# Redesigning an antibody Fv against a molybdopterin synthase sulfur carrier subunit

The target, the molybdopterin synthase sulfur carrier subunit from Alphaproteobacteria: MKVLYFSWIKDNIGKNEEDLSLNDNIKTISDLINYLITINENYKKAFSDISIIRFSKNMNLVNIDEMIDNDDEIAFFPPMTGG

The starting Fv: VH: QVQLVQSGAEVKKPGSSVKVSCKASGYINEEFYVEWVRQAPGQGLEWMGIIFVELGITDYNQRFKGRVTITADESTSTAYMELSSLRSEDTAVYYCARHSVDKPPERSLWGQGTLVTVSS VL: DIVMTQTPLSLSVTPGQPASISCRSSQSLLESDGDTYLHWYLQKPGQSPQLLIYEVSNRASGVPDRFSGSGSGTDFTLKISRVEAEDVGVYYCMQVVDSIRTFGQGTKLEIK

Computed backbone of the complex, before any changes:
Amino acid sequence: MKVLYFSWIKDNIGKNEEDLSLNDNIKTISDLINYLITINENYKKAFSDISIIRFSKNMNLVNIDEMIDNDDEIAFFPPMTGG
Amino acid sequence: QVQLVQSGAEVKKPGSSVKVSCKASGYINEEFYVEWVRQAPGQGLEWMGIIFVELGITDYNQRFKGRVTITADESTSTAYMELSSLRSEDTAVYYCARHSVDKPPERSLWGQGTLVTVSS
Amino acid sequence: DIVMTQTPLSLSVTPGQPASISCRSSQSLLESDGDTYLHWYLQKPGQSPQLLIYEVSNRASGVPDRFSGSGSGTDFTLKISRVEAEDVGVYYCMQVVDSIRTFGQGTKLEIK
């Protein structure tokens, strides 16, 4: 799967994208986040407040419970609340 | 200095469509949203919709009932708003506005406006 | 679904006097992240709108300190401590909830 990071999420992680292979325990965006948080302190910092992060699957806005698989493109980005 | 430059004024017949462009001049690699706002003569501001340019994710004012389509071409730093099934009450100045994805806006960045006149 | 109501819709002010504009929403604007996305814009005659105040009380870059915003929940206020000739125009509040924006009707400020 391809994972994209935007704005301060990208800045914390130090990458704008990466390729990942899902294991059998990763079925939702929530599961993916729980895995990403284990990688290092930068990922943990980036995902410390889920309420200010939005998710997309294949360019469609989705919720945290969305089912995912290895050929999906997942993006993490800030809310569209700026003035 | 960054500017938003919109396409020129248009005169349209009822039932047709219009597509207004909004180009960022001198622009940089920064994630941003583009909003569209219109103002009928002598009236207030009316929000139409928004796009996250990098992903093409949109949201719309439901008052337009699917008559509005907002798109972007990242390679040209240009956003577009298309309004279909035009009516005389769609006569207005159409503005684009750009916002950084980062939280505090440093300043408002608006296009100059595009007058669309719908008349028979 | 959120209705934004501004009062007054028009005001005429002697230069140097204060002005106050109210904005009320039909429901609370407090978001789950603890922030309130209520913004104020000024549209001067013949110009595009300009951001004046963002997130209730923060002045945008270059906005004089005679402009201030306050409020919470459903009731918000823009104040101009001493009105100047260049403050003429139409003031709009705008709310953001779940990426959807709604403007108030506007308040026209004139000099007496």

The target's site includes a largely hydrophobic patch (Phe6 and Phe77 on strands, Met59 and Leu61 in a loop), charged residues (Lys10, Asp49, Arg54) and the C-terminal tail, Pro78 to Gly83. Numbering is sequential along each chain and follows no antibody scheme. All structures and outcomes come from computer prediction, with nothing measured in a laboratory. Each mutant is built from and compared with the incumbent, the best design so far.

## 1. Heavy-chain Ile57

Valine in place of heavy-chain Ile57 ranks better and gives a new incumbent. Isoleucine rests against target Phe77, whereas valine meets Met59 and Leu61, and heavy-chain Asp59 also reaches target Leu61. The shorter branched side chain may seat the loop better on this hydrophobic patch.

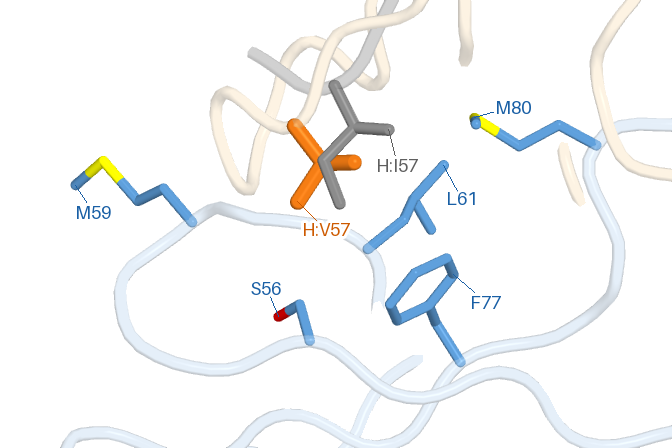
Valine (orange) replaces heavy-chain Ile57 (gray) near target Met59, Leu61 and Phe77 (blue). Here and below, any dashes link polar atoms that lie close in one sampled model; the text follows the consensus of the predictions, so the two can differ.

## 2. Heavy-chain Leu55, light-chain Tyr37

With proline in place of heavy-chain Leu55 and leucine in place of light-chain Tyr37, the mutant underperforms in silico. Proline keeps target Phe6 but loses Ala75 and Phe77, while the new leucine still touches target Thr81. Proline's constrained backbone or the missing aromatic ring could be responsible.

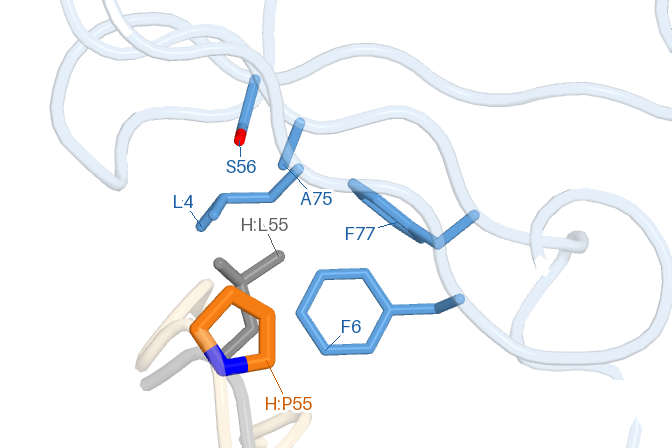
Proline replaces heavy-chain Leu55 near target Phe6, Ala75 and Phe77.

## 3. Light-chain His39

Threonine in place of light-chain His39 ranks about the same and is not kept. Histidine's hydrogen bond to the backbone of target Thr81 disappears, and threonine makes no lasting contact, so that bond seems dispensable.

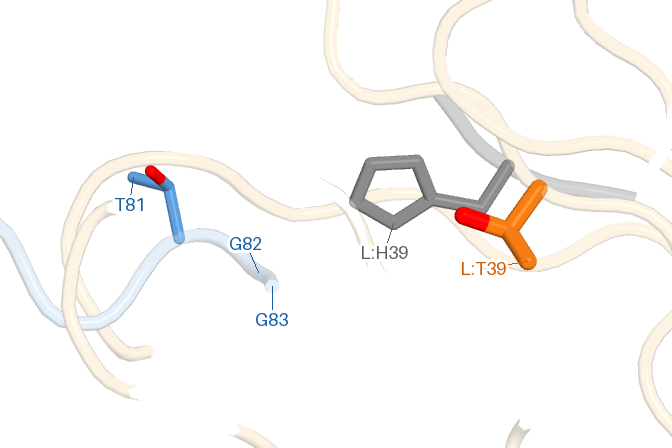
Threonine replaces light-chain His39 near target Thr81, Gly82 and Gly83.

## 4. Heavy-chain Leu55 and Thr58, light-chain Val96

Alanines in place of heavy-chain Leu55, heavy-chain Thr58 and light-chain Val96 leave the ranking essentially unchanged, and the incumbent stays. Heavy-chain Ala55 retains only target Phe6, and position 58 remains peripheral. Light-chain Ala96 makes a backbone hydrogen bond with target Gly82, and light-chain Asp98 gains a salt bridge to target Arg54. Gains and losses may cancel.

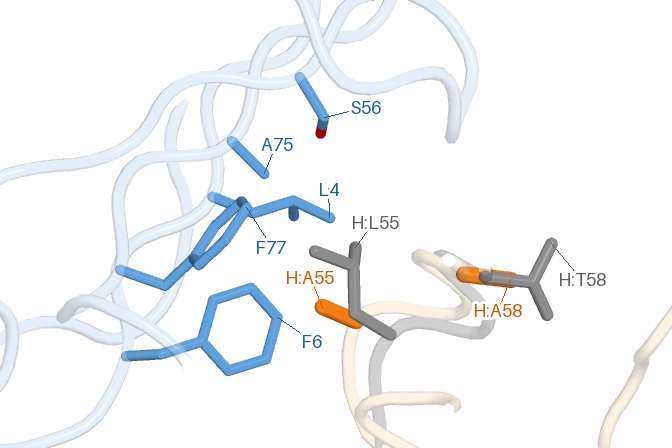
Alanines replace heavy-chain Leu55 and Thr58, shown with target Phe6, Ala75 and Phe77.

## 5. Heavy-chain Phe52

Asparagine in place of heavy-chain Phe52 is expected to reduce affinity sharply. Phenylalanine lies against target Phe6 and Phe77, an aromatic cluster that a small polar amide probably cannot sustain. The mutant cannot be placed reliably on the target, so its contacts are unknown.

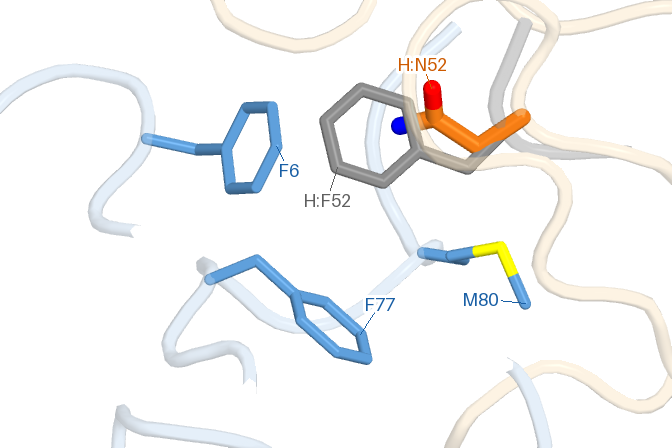
Asparagine replaces heavy-chain Phe52, shown with target Phe6, Phe77 and Met80.

## 6. Heavy-chain Tyr33, Leu55 and Asp102

A heavy chain with methionine in place of Tyr33, isoleucine in place of Leu55 and serine in place of Asp102 is inferior by the score. Methionine keeps target Met80 but loses tyrosine's packing and hydrogen bond with Gly82. Serine gives up the hydrogen bond to target Ser7, while isoleucine preserves leucine's contacts. The lost polar contacts may matter, but no replacement is tested alone.

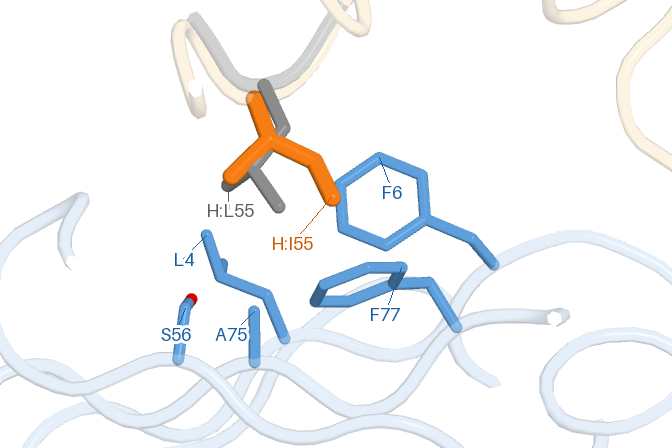
Isoleucine replaces heavy-chain Leu55 near target Phe6, Ala75 and Phe77.

## 7. Light-chain Arg101

Histidine in place of light-chain Arg101 roughly ties with the incumbent, which stays. Arginine's hydrogen bonds to the target backbone at Met80 and Gly82 give way to packing against Gly82. New contacts elsewhere, with target Pro79 and Gly83, may compensate.

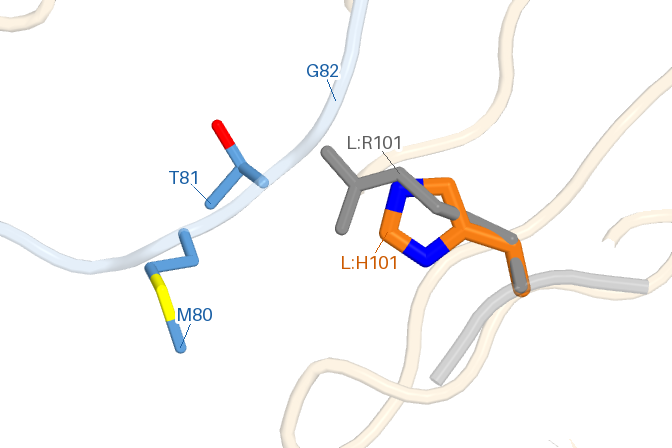
Histidine replaces light-chain Arg101 near target Met80, Thr81 and Gly82.

## 8. Heavy-chain Ile50 and Leu55, light-chain His39

Methionine in place of heavy-chain Ile50, glutamine in place of heavy-chain Leu55 and asparagine in place of light-chain His39 together rank worse. Methionine still meets target Met80, glutamine trades target Phe77 for a hydrogen bond to Ser56, and asparagine loses the bond to target Thr81. Heavy-chain contacts with target Met59 and Leu61 also thin out, which new polar contacts may fail to offset.

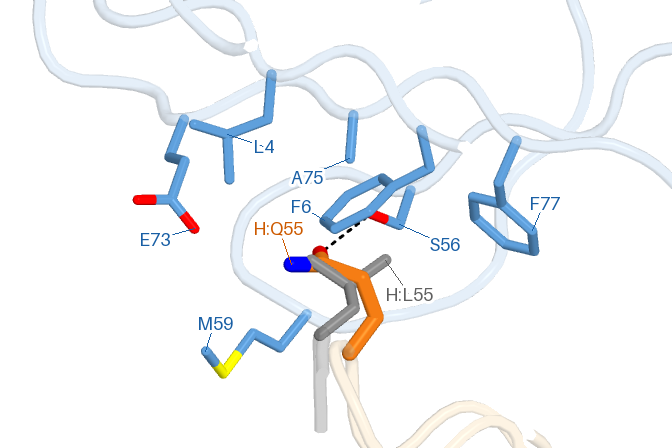
Glutamine replaces heavy-chain Leu55 near target Phe6, Ser56, Ala75 and Phe77.

## 9. Heavy-chain Edge: Glu54, Leu55 and Thr58

With glutamine in place of heavy-chain Glu54 and alanines in place of heavy-chain Leu55 and Thr58, the mutant outperforms in silico and becomes the incumbent. Glutamine touches target Phe6 as glutamate does, heavy-chain Ala55 keeps only that same contact, and light-chain Asp98 pairs with target Arg54. A neutral amide may suit the aromatic surface better than a charge. Mutant 4 shares both alanines but also alters the light chain, so it does not isolate glutamine's contribution.

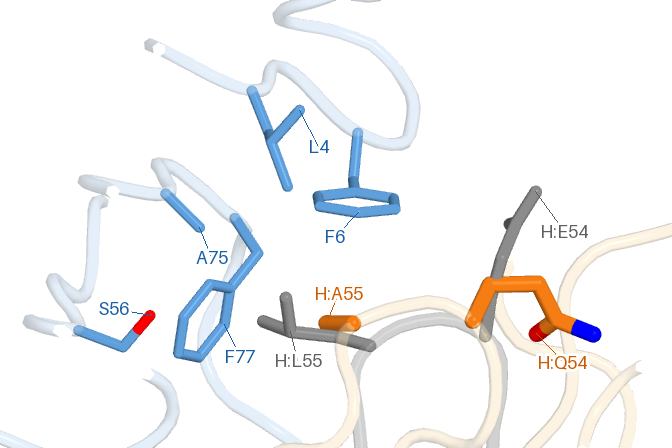
Glutamine and alanine replace heavy-chain Glu54 and Leu55 near target Phe6 and Phe77.

## 10. Heavy-chain Tyr33, light-chain Asp33

The mutant with threonine in place of heavy-chain Tyr33 and arginine in place of light-chain Asp33 is superior by the score, and both replacements carry forward. Threonine keeps target Met80 but releases Gly82, while heavy-chain Val101 gains a backbone hydrogen bond with target Thr81. Removing the ring may let the tail settle differently, although mutant 6 shows that removal guarantees no gain. Where aspartate has no stable contact, arginine forms a salt bridge with target Asp49 and touches Ile52.

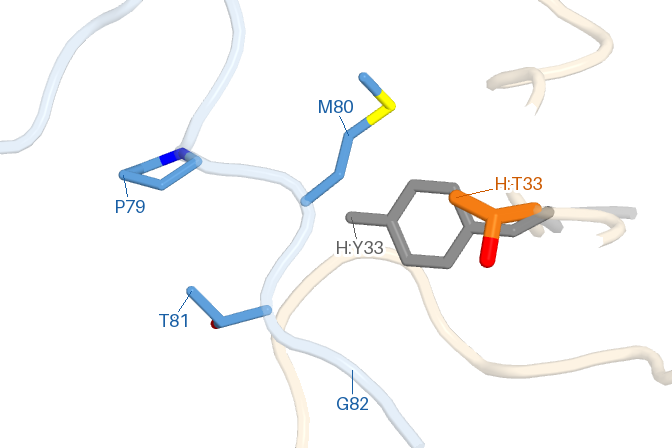
Threonine replaces heavy-chain Tyr33 near target Met80, Thr81 and Gly82.

## 11. Heavy-chain Gly56 and Val57, light-chain Asp98

Alanine in place of heavy-chain Gly56, glycine in place of heavy-chain Val57 and glutamate in place of light-chain Asp98 rank far worse. Alanine reaches target Met59, but glycine has no side chain to reproduce valine's packing against Met59, Leu61 and Phe77. Glutamate loses the salt bridge to target Arg54 despite keeping the charge, and heavy-chain Val101 loses its backbone bonds to the tail. Any of these losses could contribute.

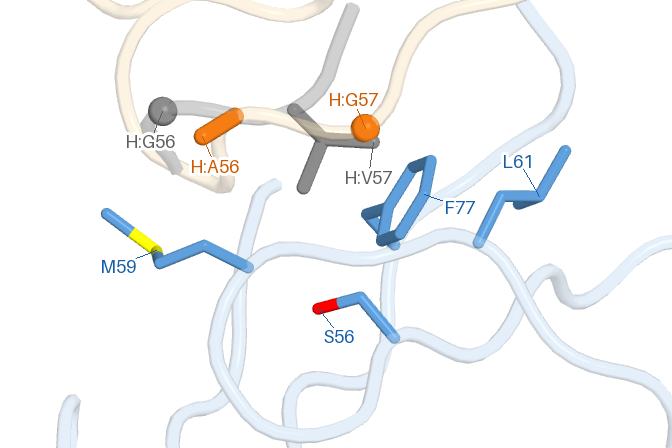
Alanine and glycine replace heavy-chain Gly56 and Val57 near target Met59, Leu61 and Phe77.

## 12. Heavy-chain Gln54, light-chain Arg101

A large drop in affinity is predicted for valine in place of heavy-chain Gln54 with glutamine in place of light-chain Arg101. Valine maintains contact with target Phe6, but glutamine only grazes Gly82. Arginine's hydrogen bonds to the tail vanish, as do those of heavy-chain Val101. Since histidine is tolerated in mutant 7, this wider loosening seems a likelier cause than losing arginine's bonds alone.

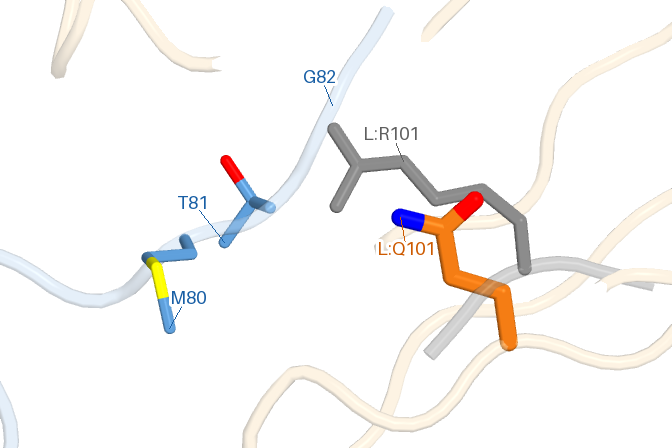
Glutamine replaces light-chain Arg101 near target Met80, Thr81 and Gly82.

## 13. Heavy-chain His99 and Val101, light-chain Ser99

Serine in place of heavy-chain His99, methionine in place of heavy-chain Val101 and leucine in place of light-chain Ser99 underperform in silico. Methionine and leucine add hydrophobic contacts, but serine only brushes the target's terminal glycines. Valine's backbone bonds to target Thr81 and Gly82 disappear, along with the salt bridge to target Arg54. Extra packing apparently cannot repay those losses.

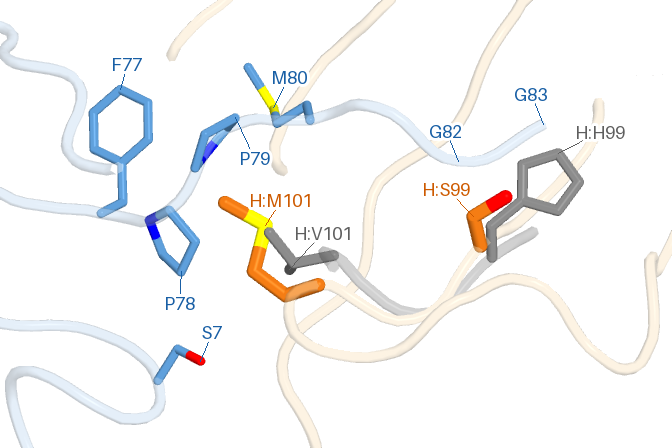
Serine and methionine replace heavy-chain His99 and Val101 near target Pro78, Met80, Gly82 and Gly83.

## 14. Heavy-chain Phe52, light-chain Arg33

With isoleucine in place of heavy-chain Phe52 and phenylalanine in place of light-chain Arg33, the mutant is far inferior by the score. Isoleucine retains target Phe77 and Met80 but misses Phe6. The new phenylalanine touches target Asp49 without a salt bridge. Given mutant 5, the lost heavy-chain ring is the likelier cause.

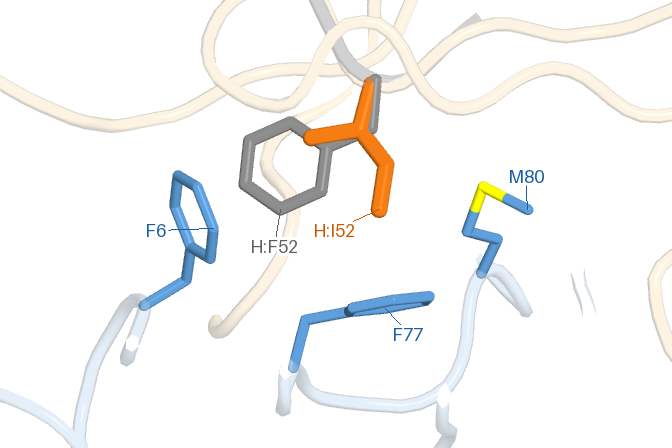
Isoleucine replaces heavy-chain Phe52 near target Phe6, Phe77 and Met80.

## 15. Light-chain Arg33

Serine in place of light-chain Arg33 makes little difference to the ranking and is not adopted. The contacts with target Asp49 and Ile52 vanish, so they seem to contribute little. Mutant 10 may therefore owe more to heavy-chain Thr33, or to removing the light-chain aspartate.

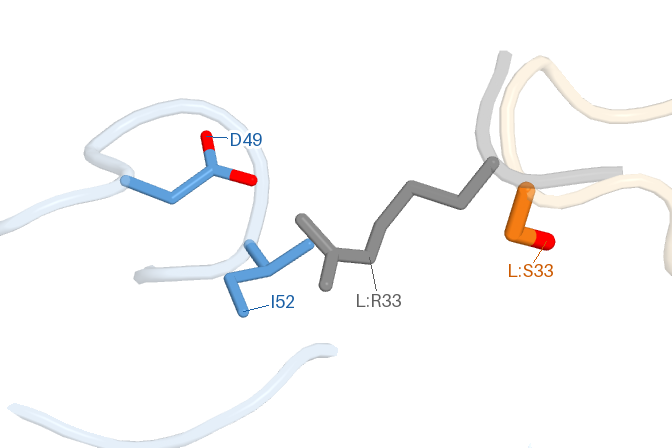
Serine replaces light-chain Arg33 near target Asp49 and Ile52.

## The final design and what the target favors

Mutant 10 is the overall best and ranks far better than the start. It carries heavy-chain Thr33, Gln54, Ala55, Val57 and Ala58, plus light-chain Arg33.

Its sequence: VH: QVQLVQSGAEVKKPGSSVKVSCKASGYINEEFTVEWVRQAPGQGLEWMGIIFVQAGVADYNQRFKGRVTITADESTSTAYMELSSLRSEDTAVYYCARHSVDKPPERSLWGQGTLVTVSS VL: DIVMTQTPLSLSVTPGQPASISCRSSQSLLESRGDTYLHWYLQKPGQSPQLLIYEVSNRASGVPDRFSGSGSGTDFTLKISRVEAEDVGVYYCMQVVDSIRTFGQGTKLEIK

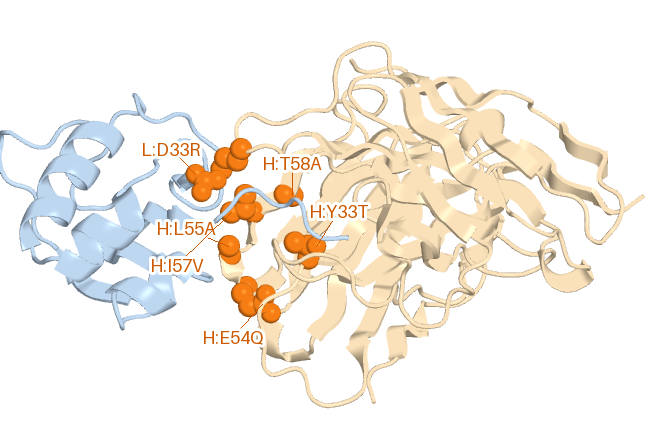
The final complex shows the target in pale blue, the binder in pale orange and the changed side chains as orange spheres.

On the hydrophobic patch, the predictions favor an aromatic ring at heavy-chain 52 against target Phe6 and Phe77, and a compact branched side chain at heavy-chain 57 against target Met59 and Leu61. Glutamine and alanine suit heavy-chain 54 and 55 in combination.

Along the target's tail, they favor heavy-chain Thr33 beside Met80, heavy-chain His99 against the terminal glycines, and hydrogen bonds to the backbone from heavy-chain Val101 and light-chain Arg101. Light-chain Asp98 supplies a charge partner for target Arg54, while the salt bridge from light-chain Arg33 appears optional.

They argue against losing the ring at heavy-chain 52, and against combinations that strip the side chain from heavy-chain 57 or trade hydrogen bonds to the tail for hydrophobic bulk.